A binder at this site on D,D-heptose 1,7-bisphosphate phosphatase, from the Parcubacteria group, faces a surface of mixed chemistry. Leucine, isoleucine and phenylalanine side chains lie among acidic and basic ones, so the task is to cover nonpolar surface without stranding charged groups away from water or a partner. All structures and outcomes here are unverified predictions from a structural model, not measurements.

Target sequence: MQKYAFLDRDGTFLWEPERPEGVDPRETFPLQSMDEFKFMDGAIEGIRALADKEYKLVMVTNQRFLGTPKHPKEMFDKVMAKIDEELEKYGIGFEFKMVCPHGPDEGCDCRKPKIGGLKDFLRTHEVDFAHSLMFGDKATDGEFAKNLDVRFVKIETNQKFELPSDI

Starting binder, 66 residues: QNLDLFYRLKAPRAKLFRFLKSGKPSDFTPEEREEMRQIIRDELRDDKDLTPEERAAFERILEQLQ

Structure prediction before any mutation:
Amino acid sequence: MQKYAFLDRDGTFLWEPERPEGVDPRETFPLQSMDEFKFMDGAIEGIRALADKEYKLVMVTNQRFLGTPKHPKEMFDKVMAKIDEELEKYGIGFEFKMVCPHGPDEGCDCRKPKIGGLKDFLRTHEVDFAHSLMFGDKATDGEFAKNLDVRFVKIETNQKFELPSDI
Amino acid sequence: QNLDLFYRLKAPRAKLFRFLKSGKPSDFTPEEREEMRQIIRDELRDDKDLTPEERAAFERILEQLQ
């Protein structure tokens, strides 16, 4: 069986833009420019330490309305490519990425806290649930961890990414 | 096989996946077994497209989770 670190992206290991006043809280607000791209403090170091501890990486991210004018796929692809490029400098990559493009009212099974986007992953990979981790900043990430039967490691939104001391 | 039934679930949980893979109800607490039974009862109630074979398979899993 293989240990996995399931990682939320926004607010957890990647800086999440603060929503300006007057922007509808139900709308998406992605990175507006690649100049805003930033790993959170400790993110690279923490991810490298996870790899050194023999964790494989899975990204799990809700990307509301991805592919619409308000959430353009072109910018999303640039952000994802930059993440991969930076981690590759250390020989590290995500083994799987669960990306839900849906809005909260679309009735999909892949939007966290649901785990339906991992059905194929779970079928094809031998997961060590007892020693795997979910890192996230929101209550829905904690619910996702419960539904996935893994330990939740809470990260405060846009704060330092830190590993638990007991892994 | 049992794992194919996991793909039929509209509200899957990893504990149920682990049970379907191992077949060992003793690996779970009575509370966890009840949670898994409730997931299956909800599927049997709500999924109008289950075949008789799929329905019988879910009912067998309920018995295994006693």

The binder starts with F6 and Y7, in its first helix, against target K119, L122 and R123. A loop containing L9, P12 and R13 meets target K119 and N147. The second helix presents A14, K15, F17, R18 and K21 to target L122, E126, F129, N147, L148 and D149. Throughout, residues numbered above 100 belong to the target and the rest to the binder. Each design is made from the incumbent, the best sequence so far, and compared with it.

## Design 1: A14G

Carrying A14G, the modelled complex appears about as stable as the incumbent. A14, at the start of the second helix, packs against target F129 and L148 and forms a backbone-to-backbone hydrogen bond with N147. Glycine keeps the bond but loses the packing. F17 now reaches F129, which may compensate, while F6 loses contact with K119 and Y7 loses its bond to that residue's backbone. The starting sequence remains the incumbent.

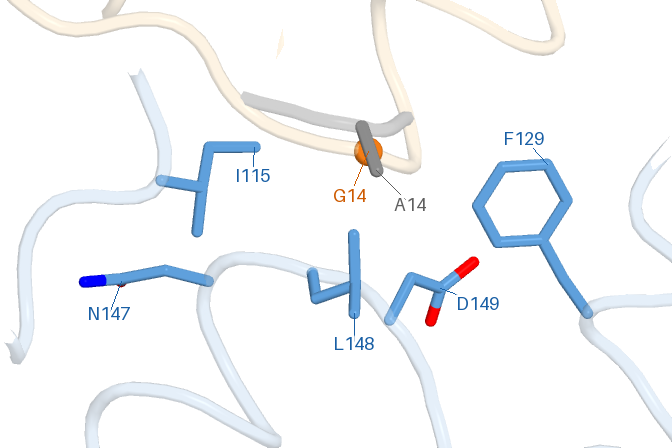
A14G near target I115, F129, N147, L148 and D149, with the old side chain in gray, the new one in orange and target residues in blue. In every panel, a dashed line is a polar contact in that particular model; the text follows the consensus of the predictions, so the two can differ.

## Design 2: F6Q

Variant F6Q is predicted to be a severely compromised binder. The ring of F6, in the first helix, lies against target K119 and L122. With glutamine, the model finds no reliable placement for the binder. A polar amide is probably a poor substitute for a broad nonpolar face against leucine and the hydrocarbon stem of lysine. F6 stays.

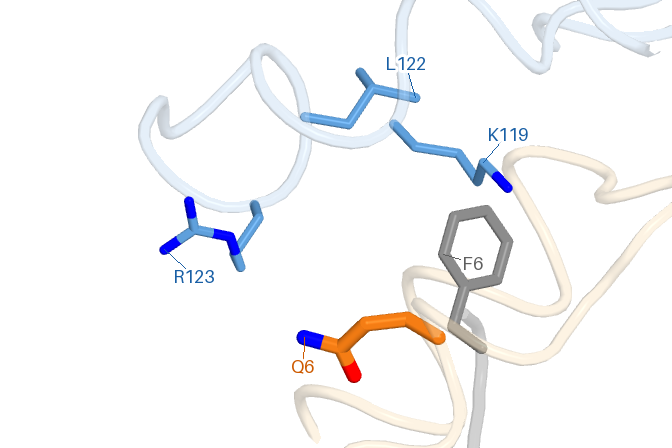
F6Q beside target K119, L122 and R123.

## Design 3: F17L

As a variant of the incumbent, F17L is expected to bind about equally well. Leucine takes over the packing on target L122, suggesting that this second-helix position does not require a ring. Elsewhere, Y7 trades its hydrogen bond to the K119 backbone for one to the L122 backbone, F6 leaves K119, and R13 comes near the like-charged K146. The substitution is not retained.

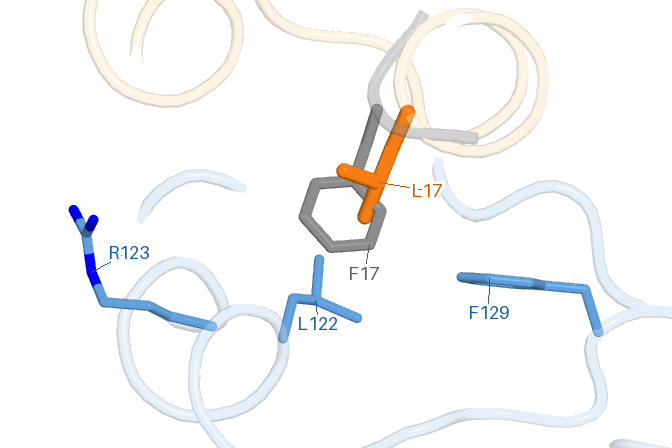
F17L with target L122, R123 and F129.

## Design 4: A14L

With A14L, the computed complex appears less stable than the incumbent. Alanine fits against target F129 and L148 while its backbone bonds to N147, whereas the leucine variant cannot be positioned with confidence. Although the neighbours are hydrophobic, the close backbone approach probably leaves little room for a branched side chain. A14 is kept.

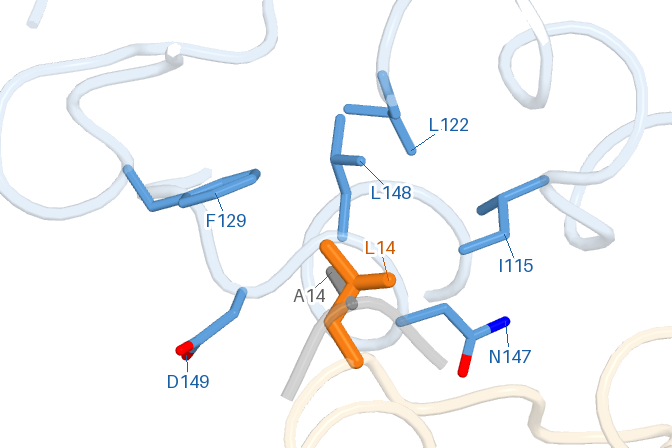
A14L among target I115, L122, F129, N147, L148 and D149.

## Design 5: R13V and K15E

The R13V/K15E variant behaves in the model as a greatly impaired binder. In the incumbent, loop residue R13 packs on and hydrogen-bonds to target N147, and K15 forms a salt bridge with D149. The variant's binding geometry is uncertain. Glutamate would face D149 with a like charge, a plausible penalty, but its effect cannot be separated from that of valine. Both are discarded.

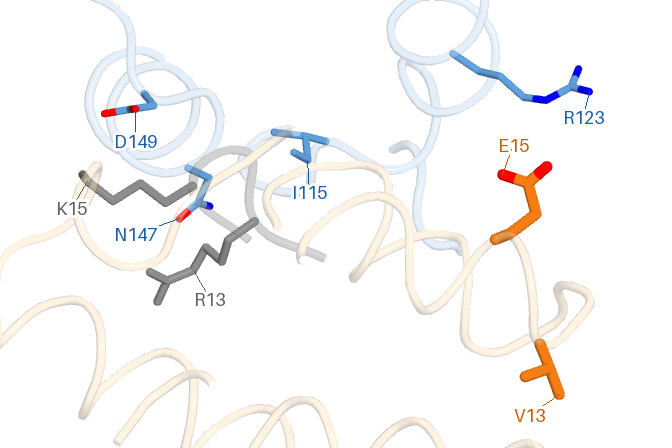
R13V and K15E, with the variant laid onto the earlier design's pose, near target I115, R123, N147 and D149.

## Design 6: F17Y

F17Y is predicted to bind the target more weakly than the incumbent. Phenylalanine packs on target L122, but adding a hydroxyl leaves the complex without a well-defined arrangement. Since leucine is tolerated here, the extra length or polarity of tyrosine may be what suits this nonpolar contact poorly. F17 stays.

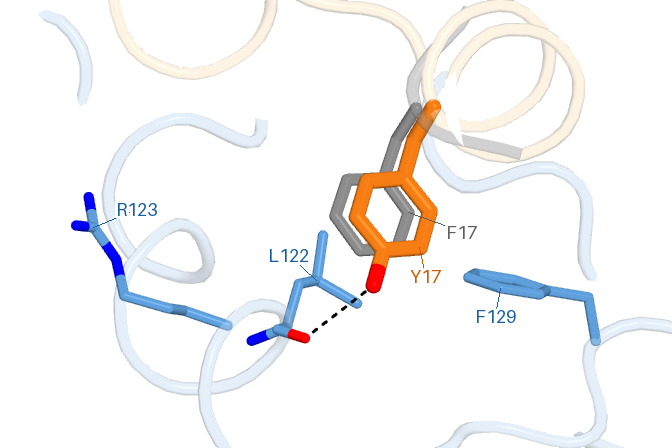
F17Y beside target L122, R123 and F129.

## Design 7: Y7N

Carrying Y7N, the predicted complex appears more stable than the incumbent. Y7, in the first helix, packs on target K119 and R123 and hydrogen-bonds to D120 and the K119 backbone. Asparagine gives up these contacts and bonds to K119 through its own backbone. Meanwhile, R123 gains a hydrogen bond from the L3 backbone and a salt bridge with D4. The smaller side chain may let the start of the helix settle against R123. This design becomes the incumbent.

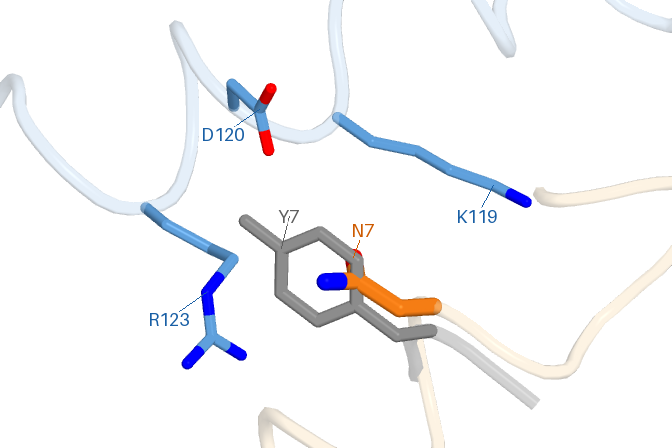
Y7N with target K119, D120 and R123.

## Design 8: A14Y

Variant A14Y is modelled as a much poorer binder. The snug contact of alanine with target F129 and L148 gives way to a complex with no dependable orientation. Together with the glycine and leucine results, this suggests a size limit: a ring probably prevents the backbone from reaching N147. Alanine is retained.

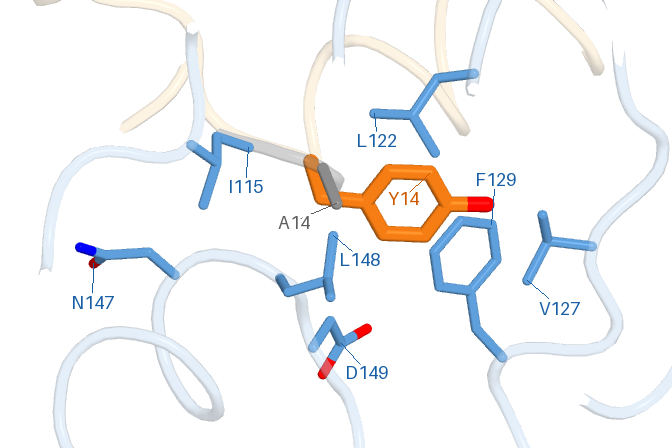
A14Y among target I115, L122, V127, F129, N147, L148 and D149.

## Design 9: L3R and R13L

Relative to the incumbent, L3R/R13L is expected to be a far weaker binder. The backbone of L3 bonds to target R123, and R13 to N147, but neither contact can be assessed in the variant, whose placement is unresolved. Arginine at position 3 could be repelled by R123, and leucine at 13 has no side-chain group to bond with N147. Either or both may be responsible, and neither is kept.

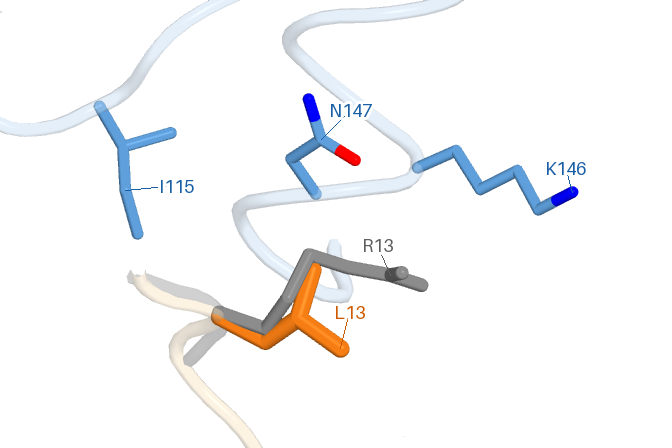
R13L near target I115, K146 and N147.

## Design 10: D4E and F6W

With D4E and F6W, the modelled complex appears more stable than the incumbent. F6, which now packs only on target K119, becomes a tryptophan that spans K119, L122 and R123 and hydrogen-bonds to the K119 backbone. The indole offers both a wider nonpolar face and an NH donor. E4 makes no lasting target contact, so the D4 salt bridge with R123 is lost, as is the L3 backbone bond. The contacts point to tryptophan, though this pair alone cannot assign credit. Both substitutions enter the incumbent.

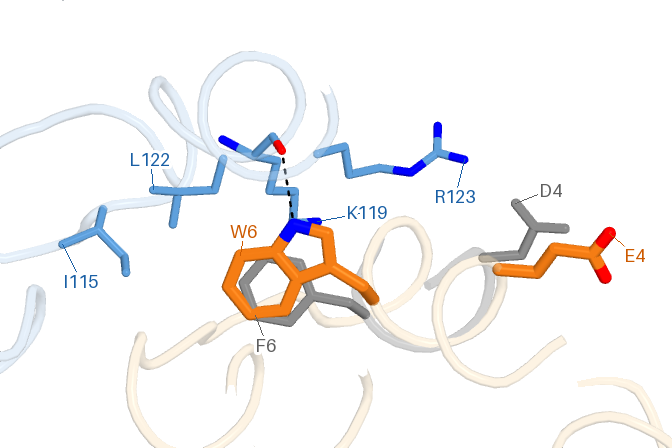
D4E and F6W with target I115, K119, L122 and R123.

## Design 11: L9E and R18F

The L9E/R18F variant is predicted to be heavily compromised as a binder. Loop residue L9 bonds through its backbone to target K119, while R18, in the second helix, packs on F129 and pairs with D149. The model does not settle on a binding mode for the variant. Phenylalanine cannot replace the salt bridge, and glutamate might disturb the loop, but their contributions are not separable. The incumbent stands.

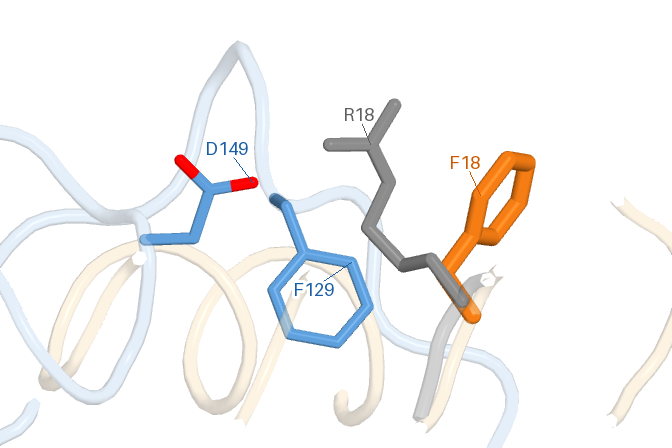
R18F, with the variant laid onto the earlier design's pose, beside target F129 and D149.

## Design 12: W6F

As a variant of the incumbent, W6F is a weaker predicted binder. Phenylalanine still packs on target K119 and L122 but loses the R123 contact and the hydrogen bond to the K119 backbone. The L3 backbone bond to R123 returns, evidently without making up the difference. Because E4 is unchanged, this reversion isolates a benefit of tryptophan in this background. W6 stays.

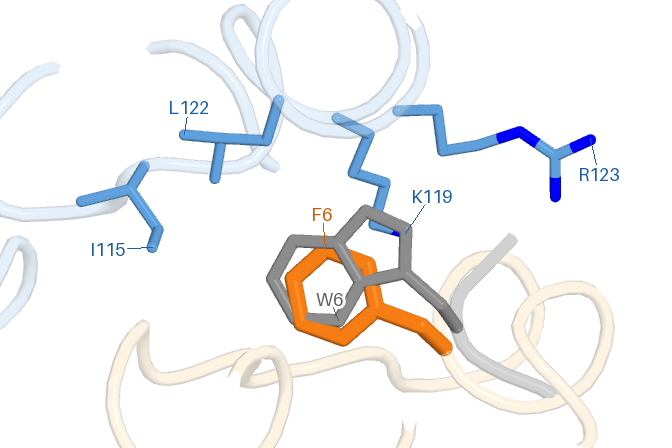
W6F against target I115, K119, L122 and R123.

## Design 13: N7F and R18Y

Carrying N7F and R18Y, the computed complex appears far less stable, and its geometry is unreliable. In the incumbent, N7 bonds through its backbone to target K119 and also rests on R123, while R18 contacts F129 and D149. The variant restores bulk at position 7 and removes the charge facing D149. Either could be costly, and both are dropped.

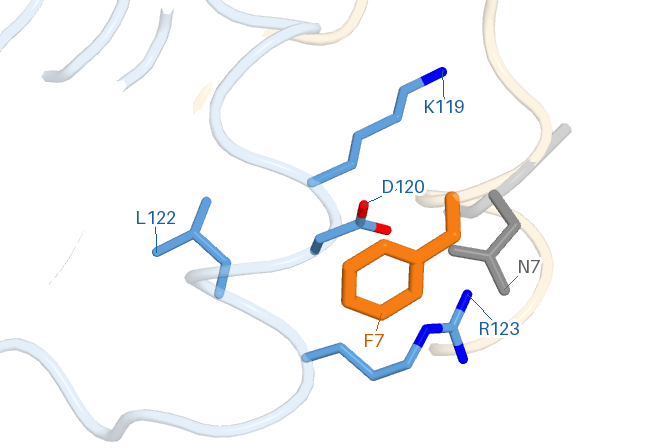
N7F near target K119, D120, L122 and R123.

## Design 14: W6F and F17Y

Variant W6F/F17Y behaves as a severely weakened binder in the model. F6 keeps only the packing on target K119 and L122. Y17 packs on L122 and hydrogen-bonds to its backbone, but loses the R123 contact that F17 makes in the incumbent. Each substitution is unfavorable when tested alone, and the new hydrogen bond does not rescue the pair. Neither is carried forward.

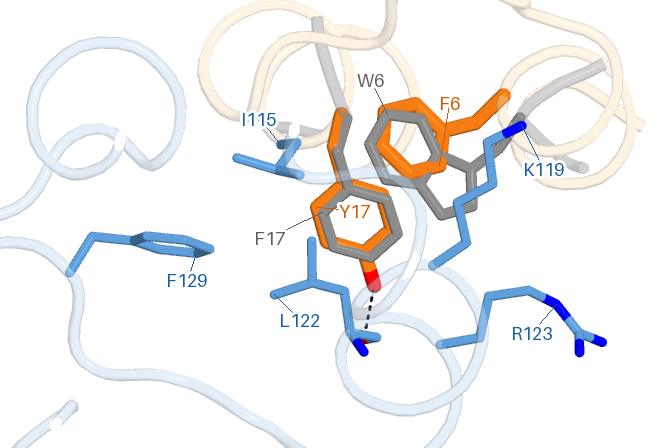
W6F and F17Y with target I115, K119, L122, R123 and F129.

## Design 15: A14G and R18M

A14G/R18M is expected to bind far more weakly than the incumbent. G14 loses the packing on target F129 and L148, keeps the N147 bond and adds a backbone bond to D149. M18 touches F129 and D149 but cannot form a salt bridge. New contacts from L3 to R123 and F17 to F129 do not compensate. Since A14G is neutral in the starting sequence, the lost charge is the likelier cause, although R18M is not tested alone. The incumbent is unchanged.

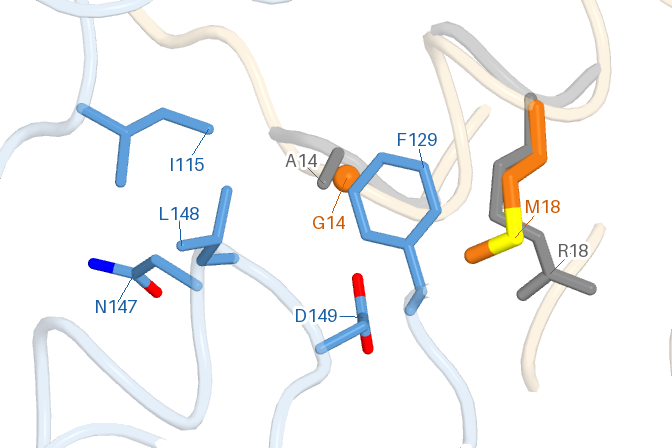
A14G and R18M near target I115, F129, N147, L148 and D149.

## Design 16: F17E and K21R

With F17E and K21R, the predicted complex appears much less stable. E17 still touches target L122 but not R123, and it brings a carboxylate to a nonpolar contact. R21 bonds to the backbones of L122 and R123 in place of the K21 salt bridge with E126, so conserving the charge does not conserve the pairing. Both changes may contribute, and neither is adopted.

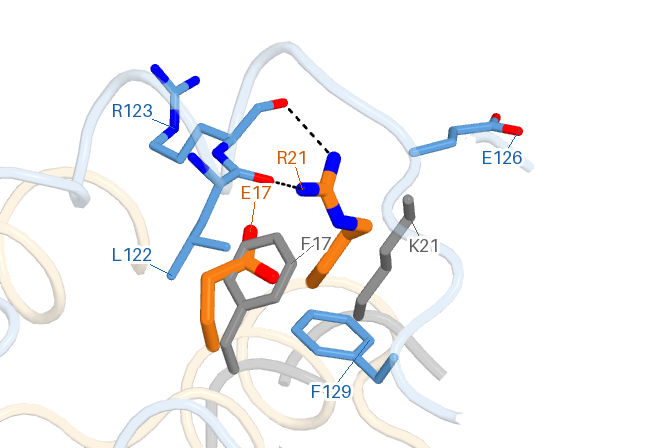
F17E and K21R beside target L122, R123, E126 and F129.

## Design 17: W6F and R13P

The W6F/R13P variant is modelled as a greatly compromised binder. F6 packs only on target K119, and P13 merely grazes I115 and N147, without the hydrogen bond of arginine. P12 loses the contact it has with I115 in the incumbent, while A11 meets K114. A second consecutive proline may reshape the loop, adding to the cost of losing tryptophan. The pair is not kept.

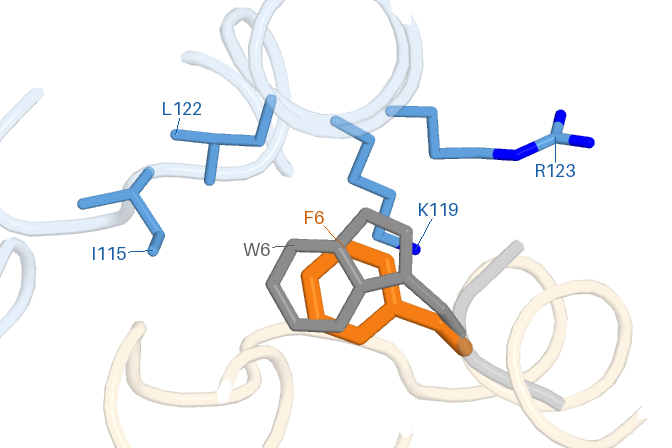
W6F near target I115, K119, L122 and R123.

## Design 18: W6F and R13S

As a variant of the incumbent, W6F/R13S is predicted to be a stronger binder. F6 again packs only on target K119, and S13 makes just glancing contact with I115 and N147, losing the hydrogen bond. Since W6F alone is unfavorable, the gain is best attributed to serine in this background. The contacts do not explain it, though a small polar residue may let the loop sit more easily. This design becomes the incumbent.

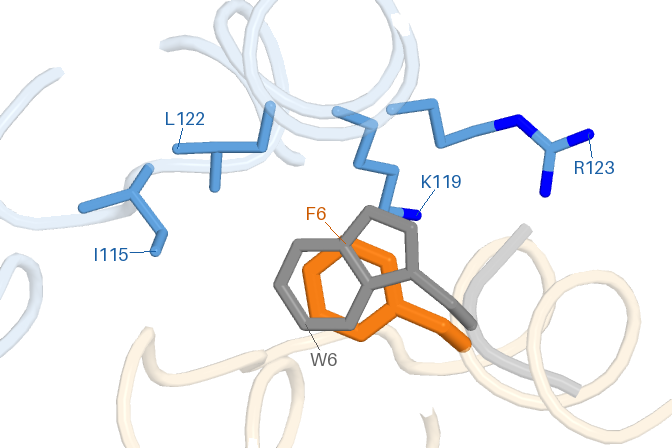
W6F with target I115, K119, L122 and R123.

## The resulting binder

Design 18 is the best overall. It differs from the start by D4E, Y7N and R13S, has a confidently modelled interface and is predicted to bind far better.

Final sequence: QNLELFNRLKAPSAKLFRFLKSGKPSDFTPEEREEMRQIIRDELRDDKDLTPEERAAFERILEQLQ

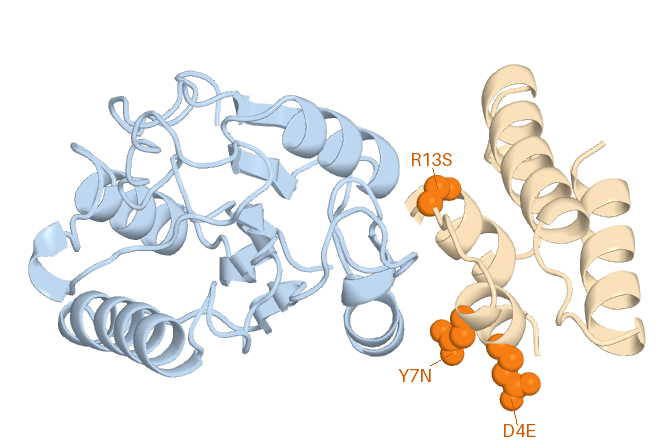
The whole final complex, with the target in pale blue, the binder in pale orange and side chains that differ from the start as orange spheres.

## What the predictions favor

Around target K119, L122 and R123, the predictions favor an aromatic residue at binder position 6 and disfavor glutamine. Tryptophan outperforms phenylalanine alongside R13 but is untested with S13. Asparagine is preferred to tyrosine at position 7. The backbones of N7 and L9 bond to K119, and P12 packs on I115 and K119. Serine is favored at position 13 despite its sparse contacts, whereas valine, leucine and proline appear only in poorly performing pairs.

In the second helix, position 14 should stay small where it meets target F129, L148 and the N147 backbone: alanine or glycine fits, and leucine or tyrosine should be avoided. Position 17 suits a nonpolar residue against L122, either phenylalanine or leucine, rather than tyrosine or, probably, glutamate. Finally, the models favor keeping K15 and R18 opposite D149 and K21 opposite E126. Every design that alters one of these salt bridges fares far worse, although each also carries a second substitution.